# Reshaping a nanobody against a Fis-like DNA-binding protein, mutant by mutant

An exposed glutamate, in a loop between two helices, gives this site a negative charge beside a largely greasy helical surface. It belongs to a putative Fis-like DNA-binding protein from Gammaproteobacteria, and the binder is a nanobody (VHH). Every structure and every outcome below was computed; nothing was measured.

Target sequence: MDRAVRHYFAQLQGEQPSQVYDMVLAEMEKPLLSVVLEYTRGNQTRAAEILGLNRGTLRKKLKAHGLMSE

Starting nanobody: QVQLQESGGGLVQAGGSLRLSCAASGSTGGIVLMGWYRQAPGKEREFVAGINLFGSTFYADSVKGRFTISRDNAKNTVYLQMNSLKPEDTAVYYCAVTKKYAEPGEPYRASTYSYWGQGTQVTVSS

Modelled complex:
């Protein structure tokens, strides 16, 4: 992560950086959510507890990452 | 402006392999996502593979396990290694890049990509 972000800023060549927070957050969230869902065997209530998120927030993030089965 | 040049297309027998390359030139700073699309005659353009600045890869289900996308950041070049080719892989293959995306599903959508190449023909004979 650190190496990739440093490279992005080093390669801008006059381009304005944009959407960096959300871009990095999305990259980090996907493996985290996937591993916790695997650990809980798809139990979203337990996953939310492990992640320290309320269930509604977890569902929103899962939908955004395509990890919801609906 | 980013200019994209694909190469490596051609005619190959079913079961064979090809390696496509796409070189980016011009104002290449800030590219965060590079990908490949394809369009067969009479069909809509479809996503094949993508790779982001973090090295995460994205594949269409129809090519998983057969195609591998990779990138050389120093050369601003993306590659598509295509193995176990089938006649249904016959299409014009397009390289595409973007300097921004923020949503997890965006790598799979053609509207995410701002710059496109001219395409290279891949023909797989039976």

The glutamate is Glu15 of the target. Near it lie Tyr8 and Leu12 on one helix and Met23, Ala26 and Glu27 on another. The binder meets targets mainly through three loops, CDR1, CDR2 and CDR3. Each mutant was compared with the working design, the best found so far. At first that was the starting nanobody, which the model could not place reliably on the target, so its contacts were unknown.

## 1. G29Y and N52H

G29Y put a large aromatic ring into CDR1 where there had been no side chain, and N52H exchanged a small amide in CDR2 for an imidazole ring. What the old residues touched could not be said. The predicted outcome for binding was a decline, and the working design stayed as it was. The mutant had no reliable pose either, so contacts offer no explanation.

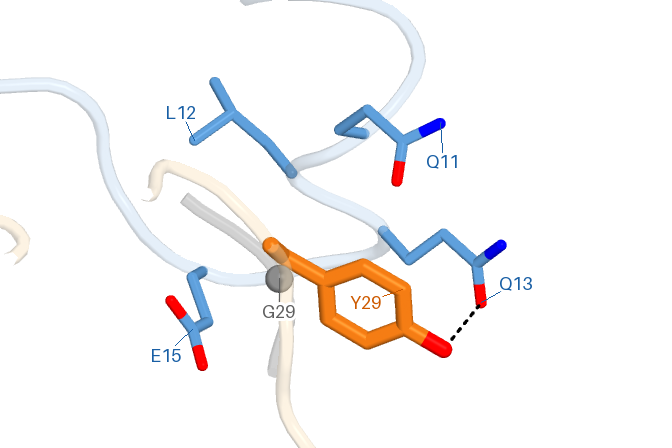
Close-up of G29Y near target residues Gln11, Leu12, Gln13 and Glu15, with the old side chain in gray, the new one in orange and the target in blue. Only one of the repeated predictions is pictured each time, with dashes for its possible hydrogen bonds; only those that persist from model to model count as bonds in the text.

## 2. G29S, G30S and L53P

G29S and G30S gave two neighboring CDR1 glycines short hydroxyl side chains, while L53P put a rigid proline in CDR2. The old contacts were still unknown. Predicted binding worsened, and none of the three substitutions was kept. Proline restricts the backbone, which may have disturbed CDR2, but the three changes cannot be separated.

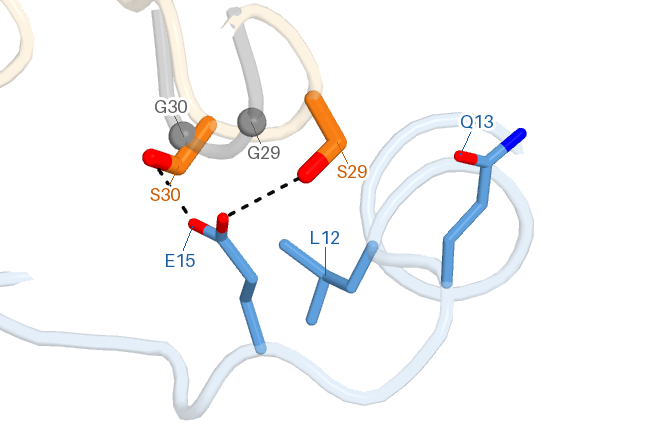
Close-up of G29S and G30S near target residues Leu12, Gln13 and Glu15, with the old binder laid onto the new pose.

## 3. V32S, S56L and Y101V

V32S made a greasy CDR1 position polar, S56L did the reverse in CDR2, and Y101V removed an aromatic ring from CDR3. No contacts were known for the old residues. For this mutant, the predicted strength of binding shrank, and the working design was unchanged. Losing the ring is one possible cause, though no reliable pose was available to test it.

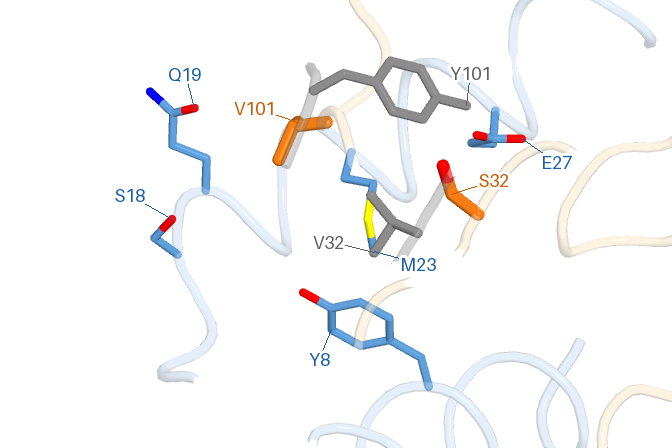
Close-up of V32S and Y101V near target residues Tyr8, Ser18, Gln19, Met23 and Glu27.

## 4. G29L, F54G and K99Y

G29L added a branched greasy side chain in CDR1, F54G stripped the ring from a CDR2 phenylalanine, and K99Y replaced a positive charge in CDR3 with an aromatic phenol. The old contacts remained unknown. Relative to the working design, the mutant was predicted to bind worse, and it was set aside. Again there was no dependable pose, so the loss cannot be assigned to any one substitution.

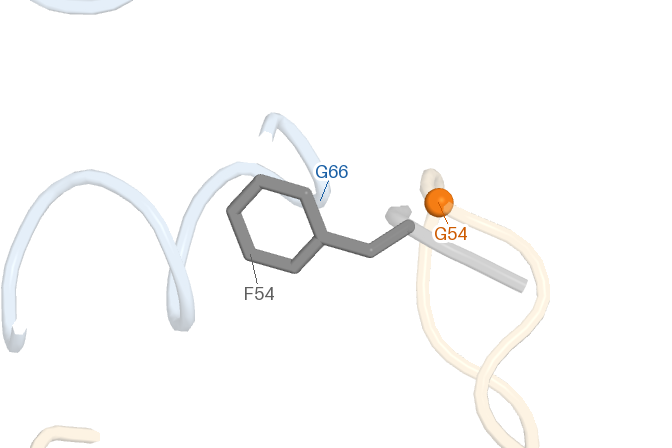
Close-up of F54G near target residue Gly66, with the old binder laid onto the new pose.

## 5. G29A

This mutant carried a single substitution, adding just a methyl group at Gly29, whose contacts were still unresolved. Interaction with the target was predicted to be disfavoured, and glycine stayed. With nothing else altered, the decline belongs to this change. Alanine gives the backbone less freedom than glycine, which may matter here, although no contacts could be read.

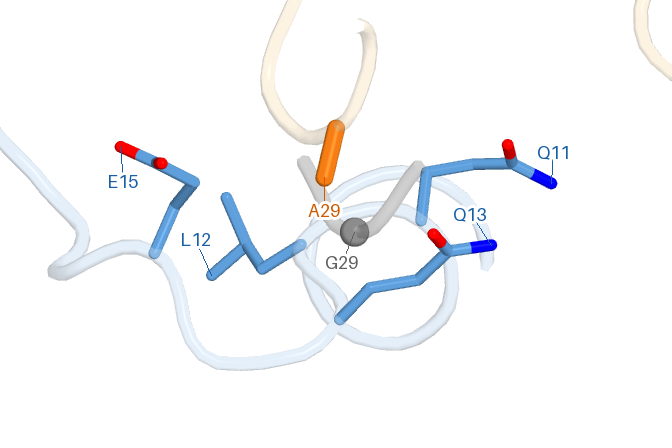
Close-up of G29A near target residues Gln11, Leu12, Gln13 and Glu15.

## 6. G30S, L53W and E103M

G30S added a hydroxyl in CDR1, L53W replaced a mid-sized greasy side chain in CDR2 with a large aromatic one, and E103M exchanged a negative charge in CDR3 for a flexible, greasy chain. The old contacts were unknown. The predicted outcome was an improvement, and all three substitutions entered the working design.

The model now gave a readable pose. Trp53 lay against the target's Ala4, Val5, Met23, Val24 and Glu27. Ser30 hydrogen-bonded to Glu15 through both its backbone and its side chain, while Met103 only grazed Ala64. Tryptophan's broad greasy surface probably suits this patch, but the gain belongs to the trio.

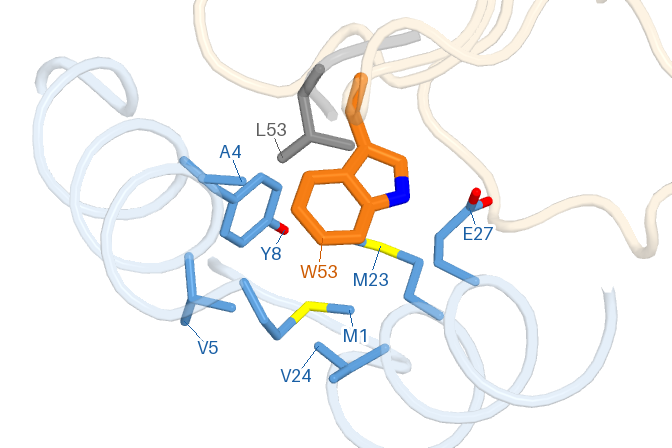
Close-up of L53W near target residues Met1, Ala4, Val5, Tyr8, Met23, Val24 and Glu27.

## 7. K100T, Y101H and G105A

All three substitutions fell in CDR3. Lys100 had made only slight contact with the target's Gln19. Tyr101 had hydrogen-bonded to Gln19 through its backbone and lain against Gln19, Asp22, Met23 and Ala26. Gly105 had just reached Ala64. Predicted binding improved, and all three changes were carried forward.

Thr100 still made only slight contact with Gln19. His101 kept the backbone bond but lost Ala26, and Ala105 skimmed Lys63, Ala64 and Gly66. Meanwhile the unchanged Met103 gained contact with Ala26 and His65. That extra greasy contact may have helped, but the three changes cannot be ranked.

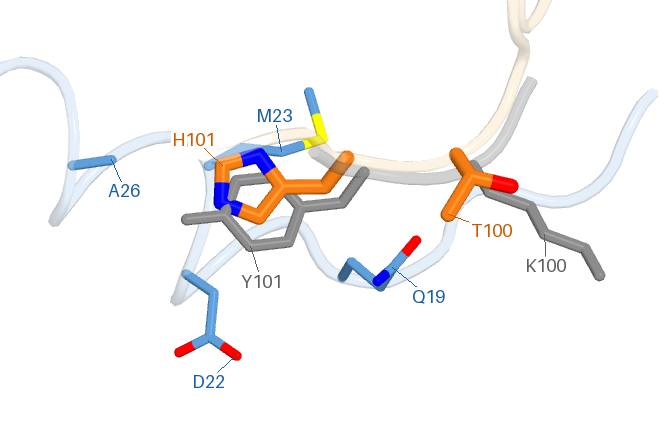
Close-up of K100T and Y101H near target residues Gln19, Asp22, Met23 and Ala26.

## 8. G29R, F58Y and T100R

G29R and T100R introduced two long, positively charged side chains, and F58Y added a hydroxyl to a CDR2 ring. Gly29 had used its backbone to hydrogen-bond with the target's Gln11 and Glu15, whereas Phe58 and Thr100 had only slight contact with Lys30 and Gln19. For this mutant, the predicted strength of binding shrank greatly, and the working design stood. The reliable pose was lost, so no new contacts can be given. The bulk of the arginines may have been hard to fit.

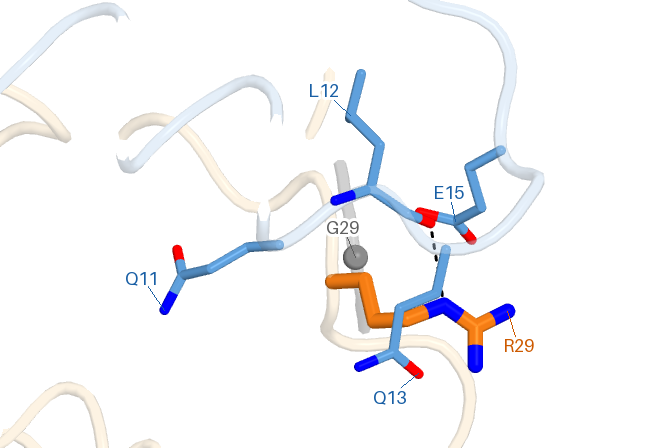
Close-up of G29R near target residues Gln11, Leu12, Gln13 and Glu15.

## 9. S30G and K99R

S30G removed the serine side chain that had hydrogen-bonded to Glu15. K99R exchanged one positive side chain for another at a position already forming a salt bridge with that same glutamate. Relative to the working design, the mutant was predicted to bind worse, and neither substitution was kept.

Arg99 retained the salt bridge and added contact with Glu15. Gly30, by contrast, only brushed Tyr8, Leu12 and Gln11, and the neighboring Gly29 lost its backbone bond to Glu15. The missing serine bonds are the likelier cause, though the pair was not separated.

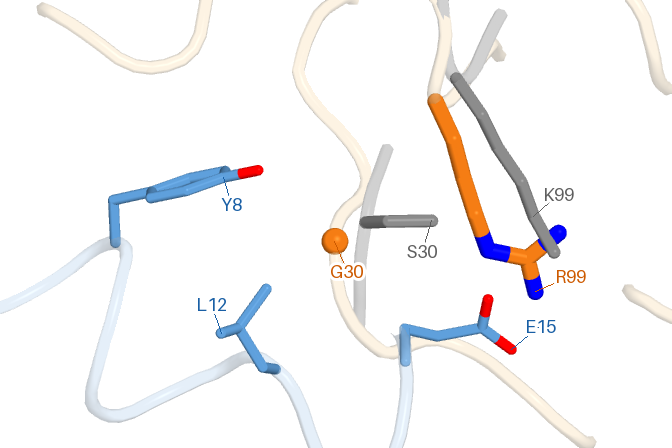
Close-up of S30G and K99R near target residues Tyr8, Leu12 and Glu15.

## 10. G29D, S30K and F54G

G29D placed a negative charge where the glycine backbone had bonded to Gln11 and Glu15. S30K replaced the serine bonded to Glu15 with a long positive chain. F54G removed a ring that had rested on the target's Met1, Ala4 and Glu27. Interaction with the target was predicted to be strongly disfavoured, and the working design was retained. No reliable pose remained. Losing the phenylalanine's greasy contact is a plausible contributor, but not a proven one.

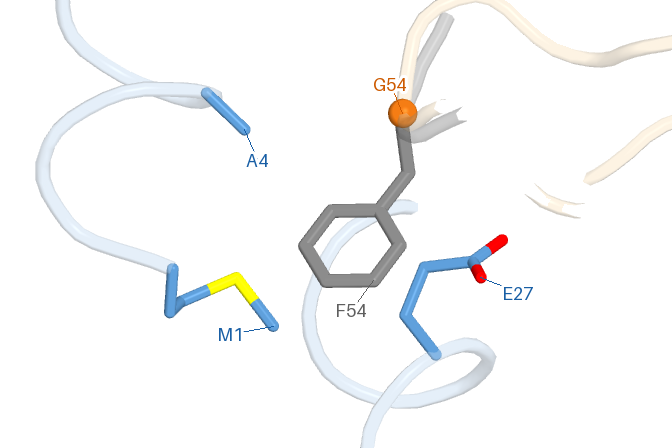
Close-up of F54G near target residues Met1, Ala4 and Glu27, with the variant laid onto the earlier design's pose.

## 11. M34T and H101F

Met34 had no steady contact with the target. His101 had hydrogen-bonded to Gln19 through its backbone and touched Gln19, Asp22 and Met23. The predicted outcome for binding was an improvement, and both substitutions were adopted.

Thr34 still had no steady contact. Phe101 preserved the backbone bond and the earlier neighbors, and also reached Ala26. Its less polar ring probably suits Met23 and Ala26 better than histidine did, though a contribution from M34T cannot be excluded.

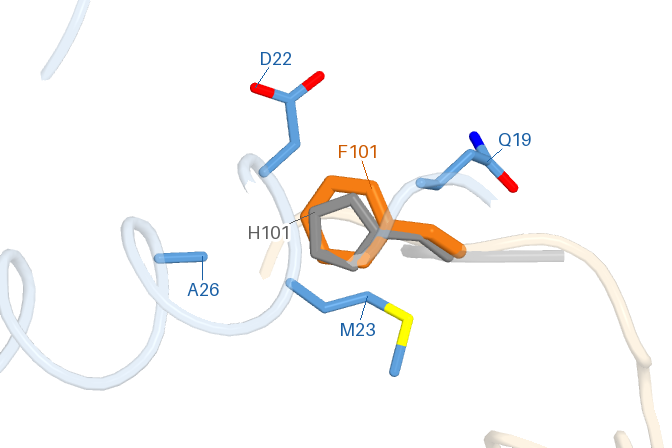
Close-up of H101F near target residues Gln19, Asp22, Met23 and Ala26.

## 12. S30R and M103Q

S30R replaced the serine bonded to Glu15 with a long positive chain. M103Q replaced a greasy side chain that had covered the target's Ala26, Ala64 and His65 with a polar amide. Predicted binding worsened, and both substitutions were dropped.

Arg30 kept the backbone bond to Glu15, touched Leu12, and gained a side-chain bond to the backbone of Gln16. Gln103, however, kept only Ala64, and the binder's Pro104 lost the target's Lys30. The polar amide may therefore have cost more than the arginine gained.

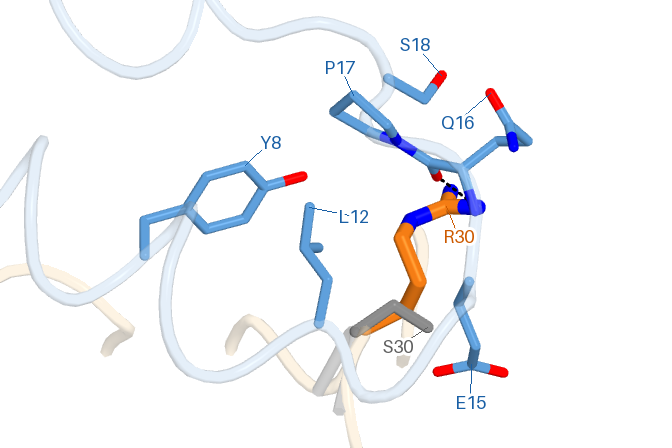
Close-up of S30R near target residues Tyr8, Leu12, Glu15, Gln16, Pro17 and Ser18.

## 13. G29Q and F101Y

G29Q added a long polar side chain to the glycine whose backbone bonded to Gln11 and Glu15. F101Y added a hydroxyl to the ring lying against Gln19, Asp22, Met23 and Ala26. For this mutant, the predicted strength of binding shrank greatly, and the working design did not change.

Gln29 kept both backbone bonds and gained contacts with Gln11, Leu12, Gln13 and Glu15. Tyr101 kept only Met23 and lost its backbone bond to Gln19, while Met103 lost Ala26. The damage thus appears mainly in CDR3, but either substitution could have caused it.

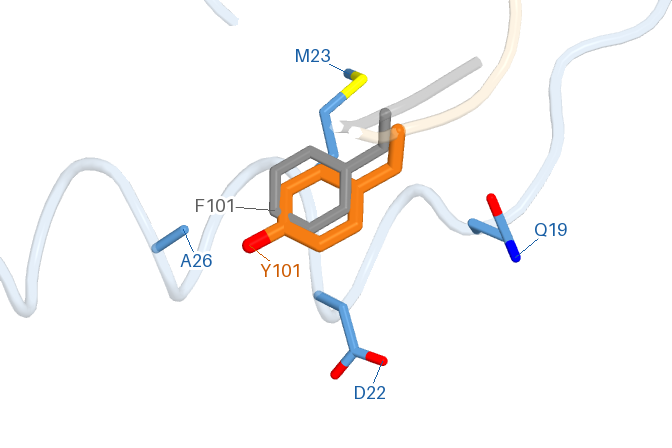
Close-up of F101Y near target residues Gln19, Asp22, Met23 and Ala26.

## 14. T28V, G29Y and S30D

Three adjacent CDR1 residues changed. Thr28 had slight contact with Gln11, Gln13 and Glu15, Gly29 bonded through its backbone to Gln11 and Glu15, and Ser30 bonded to Glu15. Relative to the working design, the mutant was predicted to bind far worse, and it was rejected. The reliable pose disappeared. Asp30 would bring a negative charge toward the negative Glu15, a likely source of repulsion, although the other two changes may also have contributed.

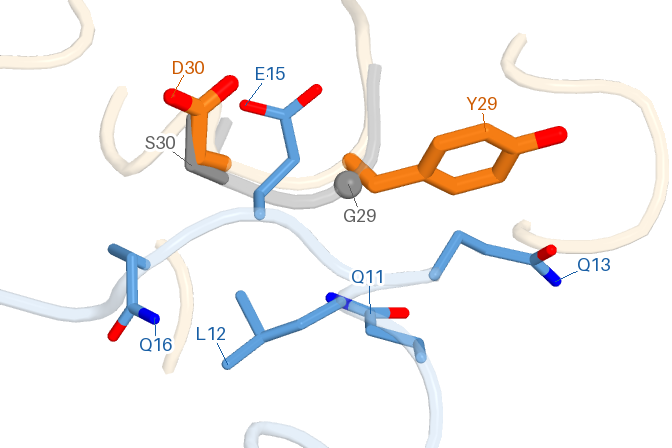
Close-up of G29Y and S30D near target residues Gln11, Leu12, Gln13, Glu15 and Gln16.

## 15. T28D and S56T

T28D put a negative charge at the CDR1 position lightly touching Gln11, Gln13 and Glu15. S56T added a methyl group to a CDR2 residue hydrogen-bonded to the target's Glu27. Interaction with the target was predicted to be disfavoured, and the working design kept Thr28 and Ser56. Thr56 preserved the bond to Glu27, while Asp28 still lay close to Gln13 and Glu15. Repulsion between Asp28 and Glu15 is the simplest inference.

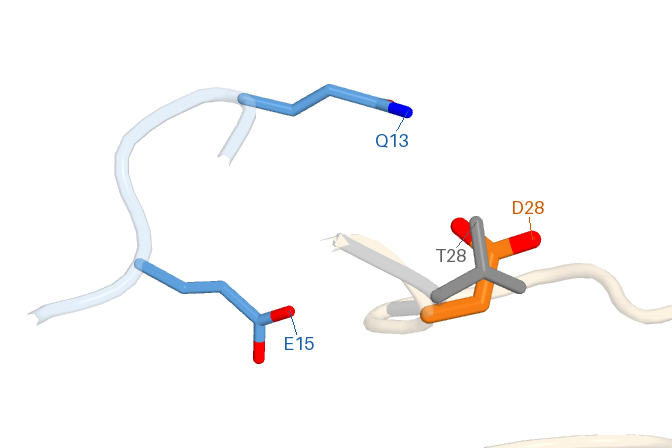
Close-up of T28D near target residues Gln13 and Glu15.

## 16. W53A, F58V and M103L

W53A cut away the large ring covering Ala4, Val5, Tyr8, Met23, Val24 and Glu27. F58V shortened a side chain that just reached Lys30, and M103L changed the shape of the greasy chain on Ala26, Ala64 and His65. The predicted outcome was a large decline, and all three substitutions were discarded.

Ala53 made only slight contact with His7, Tyr8 and Gln11, Val58 had no steady contact, and Leu103 kept only Ala26. Losing the tryptophan's broad surface is the most visible deficit, but the other changes may have added to it.

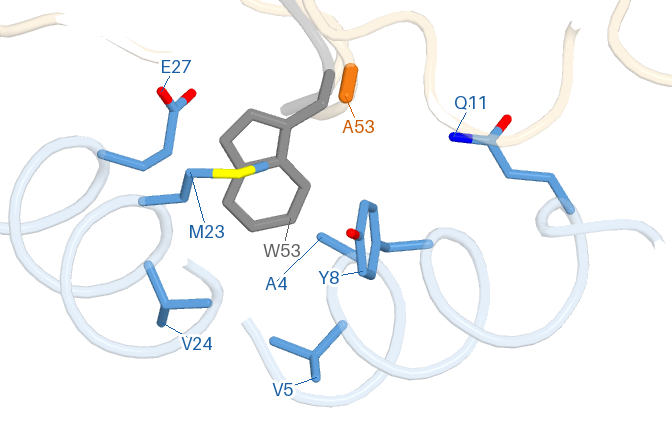
Close-up of W53A near target residues Ala4, Val5, Tyr8, Gln11, Met23, Val24 and Glu27.

## 17. P107E

This lone substitution replaced a rigid CDR3 proline, which had no steady contact with the target, with a flexible, negatively charged residue. Predicted binding improved, and P107E joined the working design. Glu107 did not touch the target either, though nearby Ala105 now lay against Ala64. The effect may be indirect, through the loop; the contacts do not settle why.

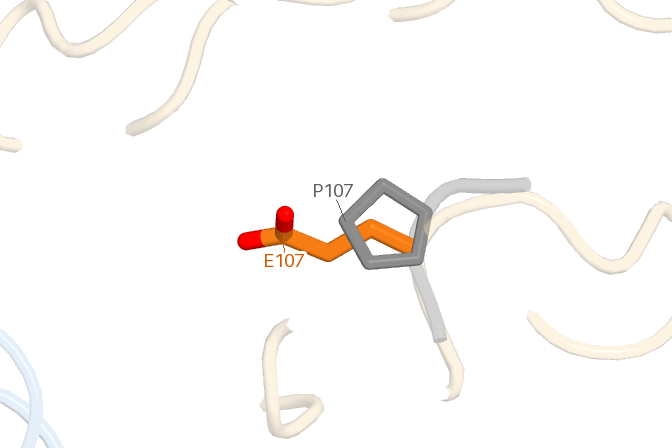
Close-up of P107E, with no target residue close enough to be drawn.

## 18. V32I

V32I lengthened a greasy CDR1 side chain that rested on the target's Met23. For this mutant, the predicted strength of binding persisted at about the same level, and valine was kept. Ile32 also reached Tyr8, and Thr28 gained a backbone bond to Glu15, yet these additions brought no clear predicted benefit.

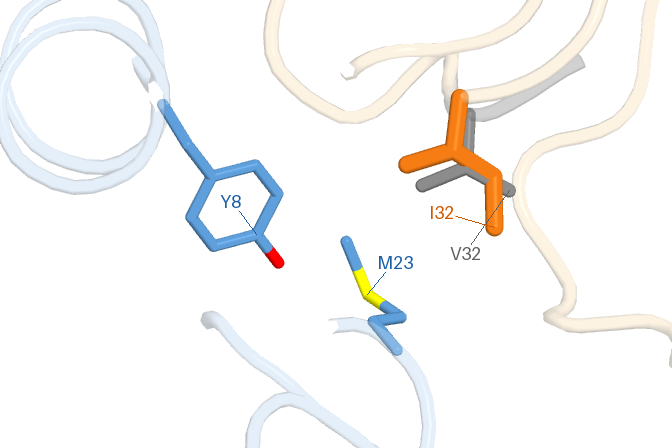
Close-up of V32I near target residues Tyr8 and Met23.

The best design was therefore the P107E mutant, which also carried G30S, M34T, L53W, K100T, Y101F, E103M and G105A. It was predicted to bind far better than the starting nanobody, with moderate confidence in its interface.

Final nanobody: QVQLQESGGGLVQAGGSLRLSCAASGSTGSIVLTGWYRQAPGKEREFVAGINWFGSTFYADSVKGRFTISRDNAKNTVYLQMNSLKPEDTAVYYCAVTKTFAMPAEEYRASTYSYWGQGTQVTVSS

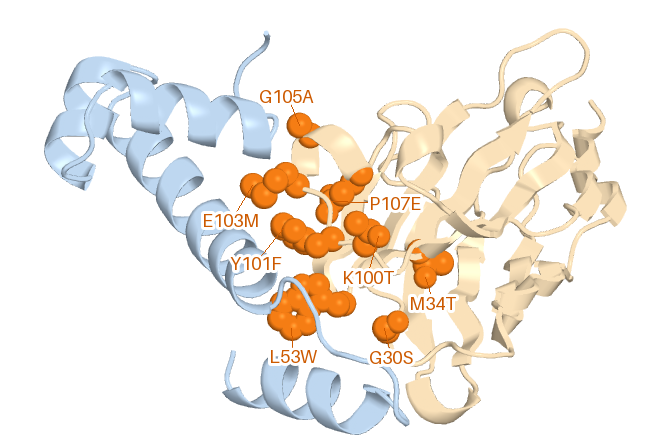
The whole final complex, with the target in pale blue, the binder in pale orange and the side chains that differ from the start as orange spheres.

## What this target wants from a binder

The predictions favor a broad greasy contact from CDR2. Trp53 covers Ala4, Val5, Met23 and Val24, and Phe54 adds Met1; mutants lacking either ring fared worse, though always alongside other changes. Asn52 and Ser56 contribute hydrogen bonds to Glu27.

Around Glu15, they favor Lys99 for its positive charge and Ser30 for its hydrogen bonds. Arginine at position 99 kept the salt bridge, so its worth remains open. Gly29 is best left alone: every replacement tried was in a losing mutant, and alanine lost on its own. Negative charges at positions 28 to 30 are best avoided, since each mutant carrying one did worse.

In CDR3, phenylalanine at position 101 and methionine at 103 suit the greasy surface around Met23, Ala26 and Ala64. Tyrosine at 101 is less certain, as it made good contacts in one setting and poor ones in another. Glutamine and leucine at 103 both lost contacts, in mutants that also changed elsewhere. Finally, P107E is a reminder that a residue touching nothing on the target can still shift the prediction.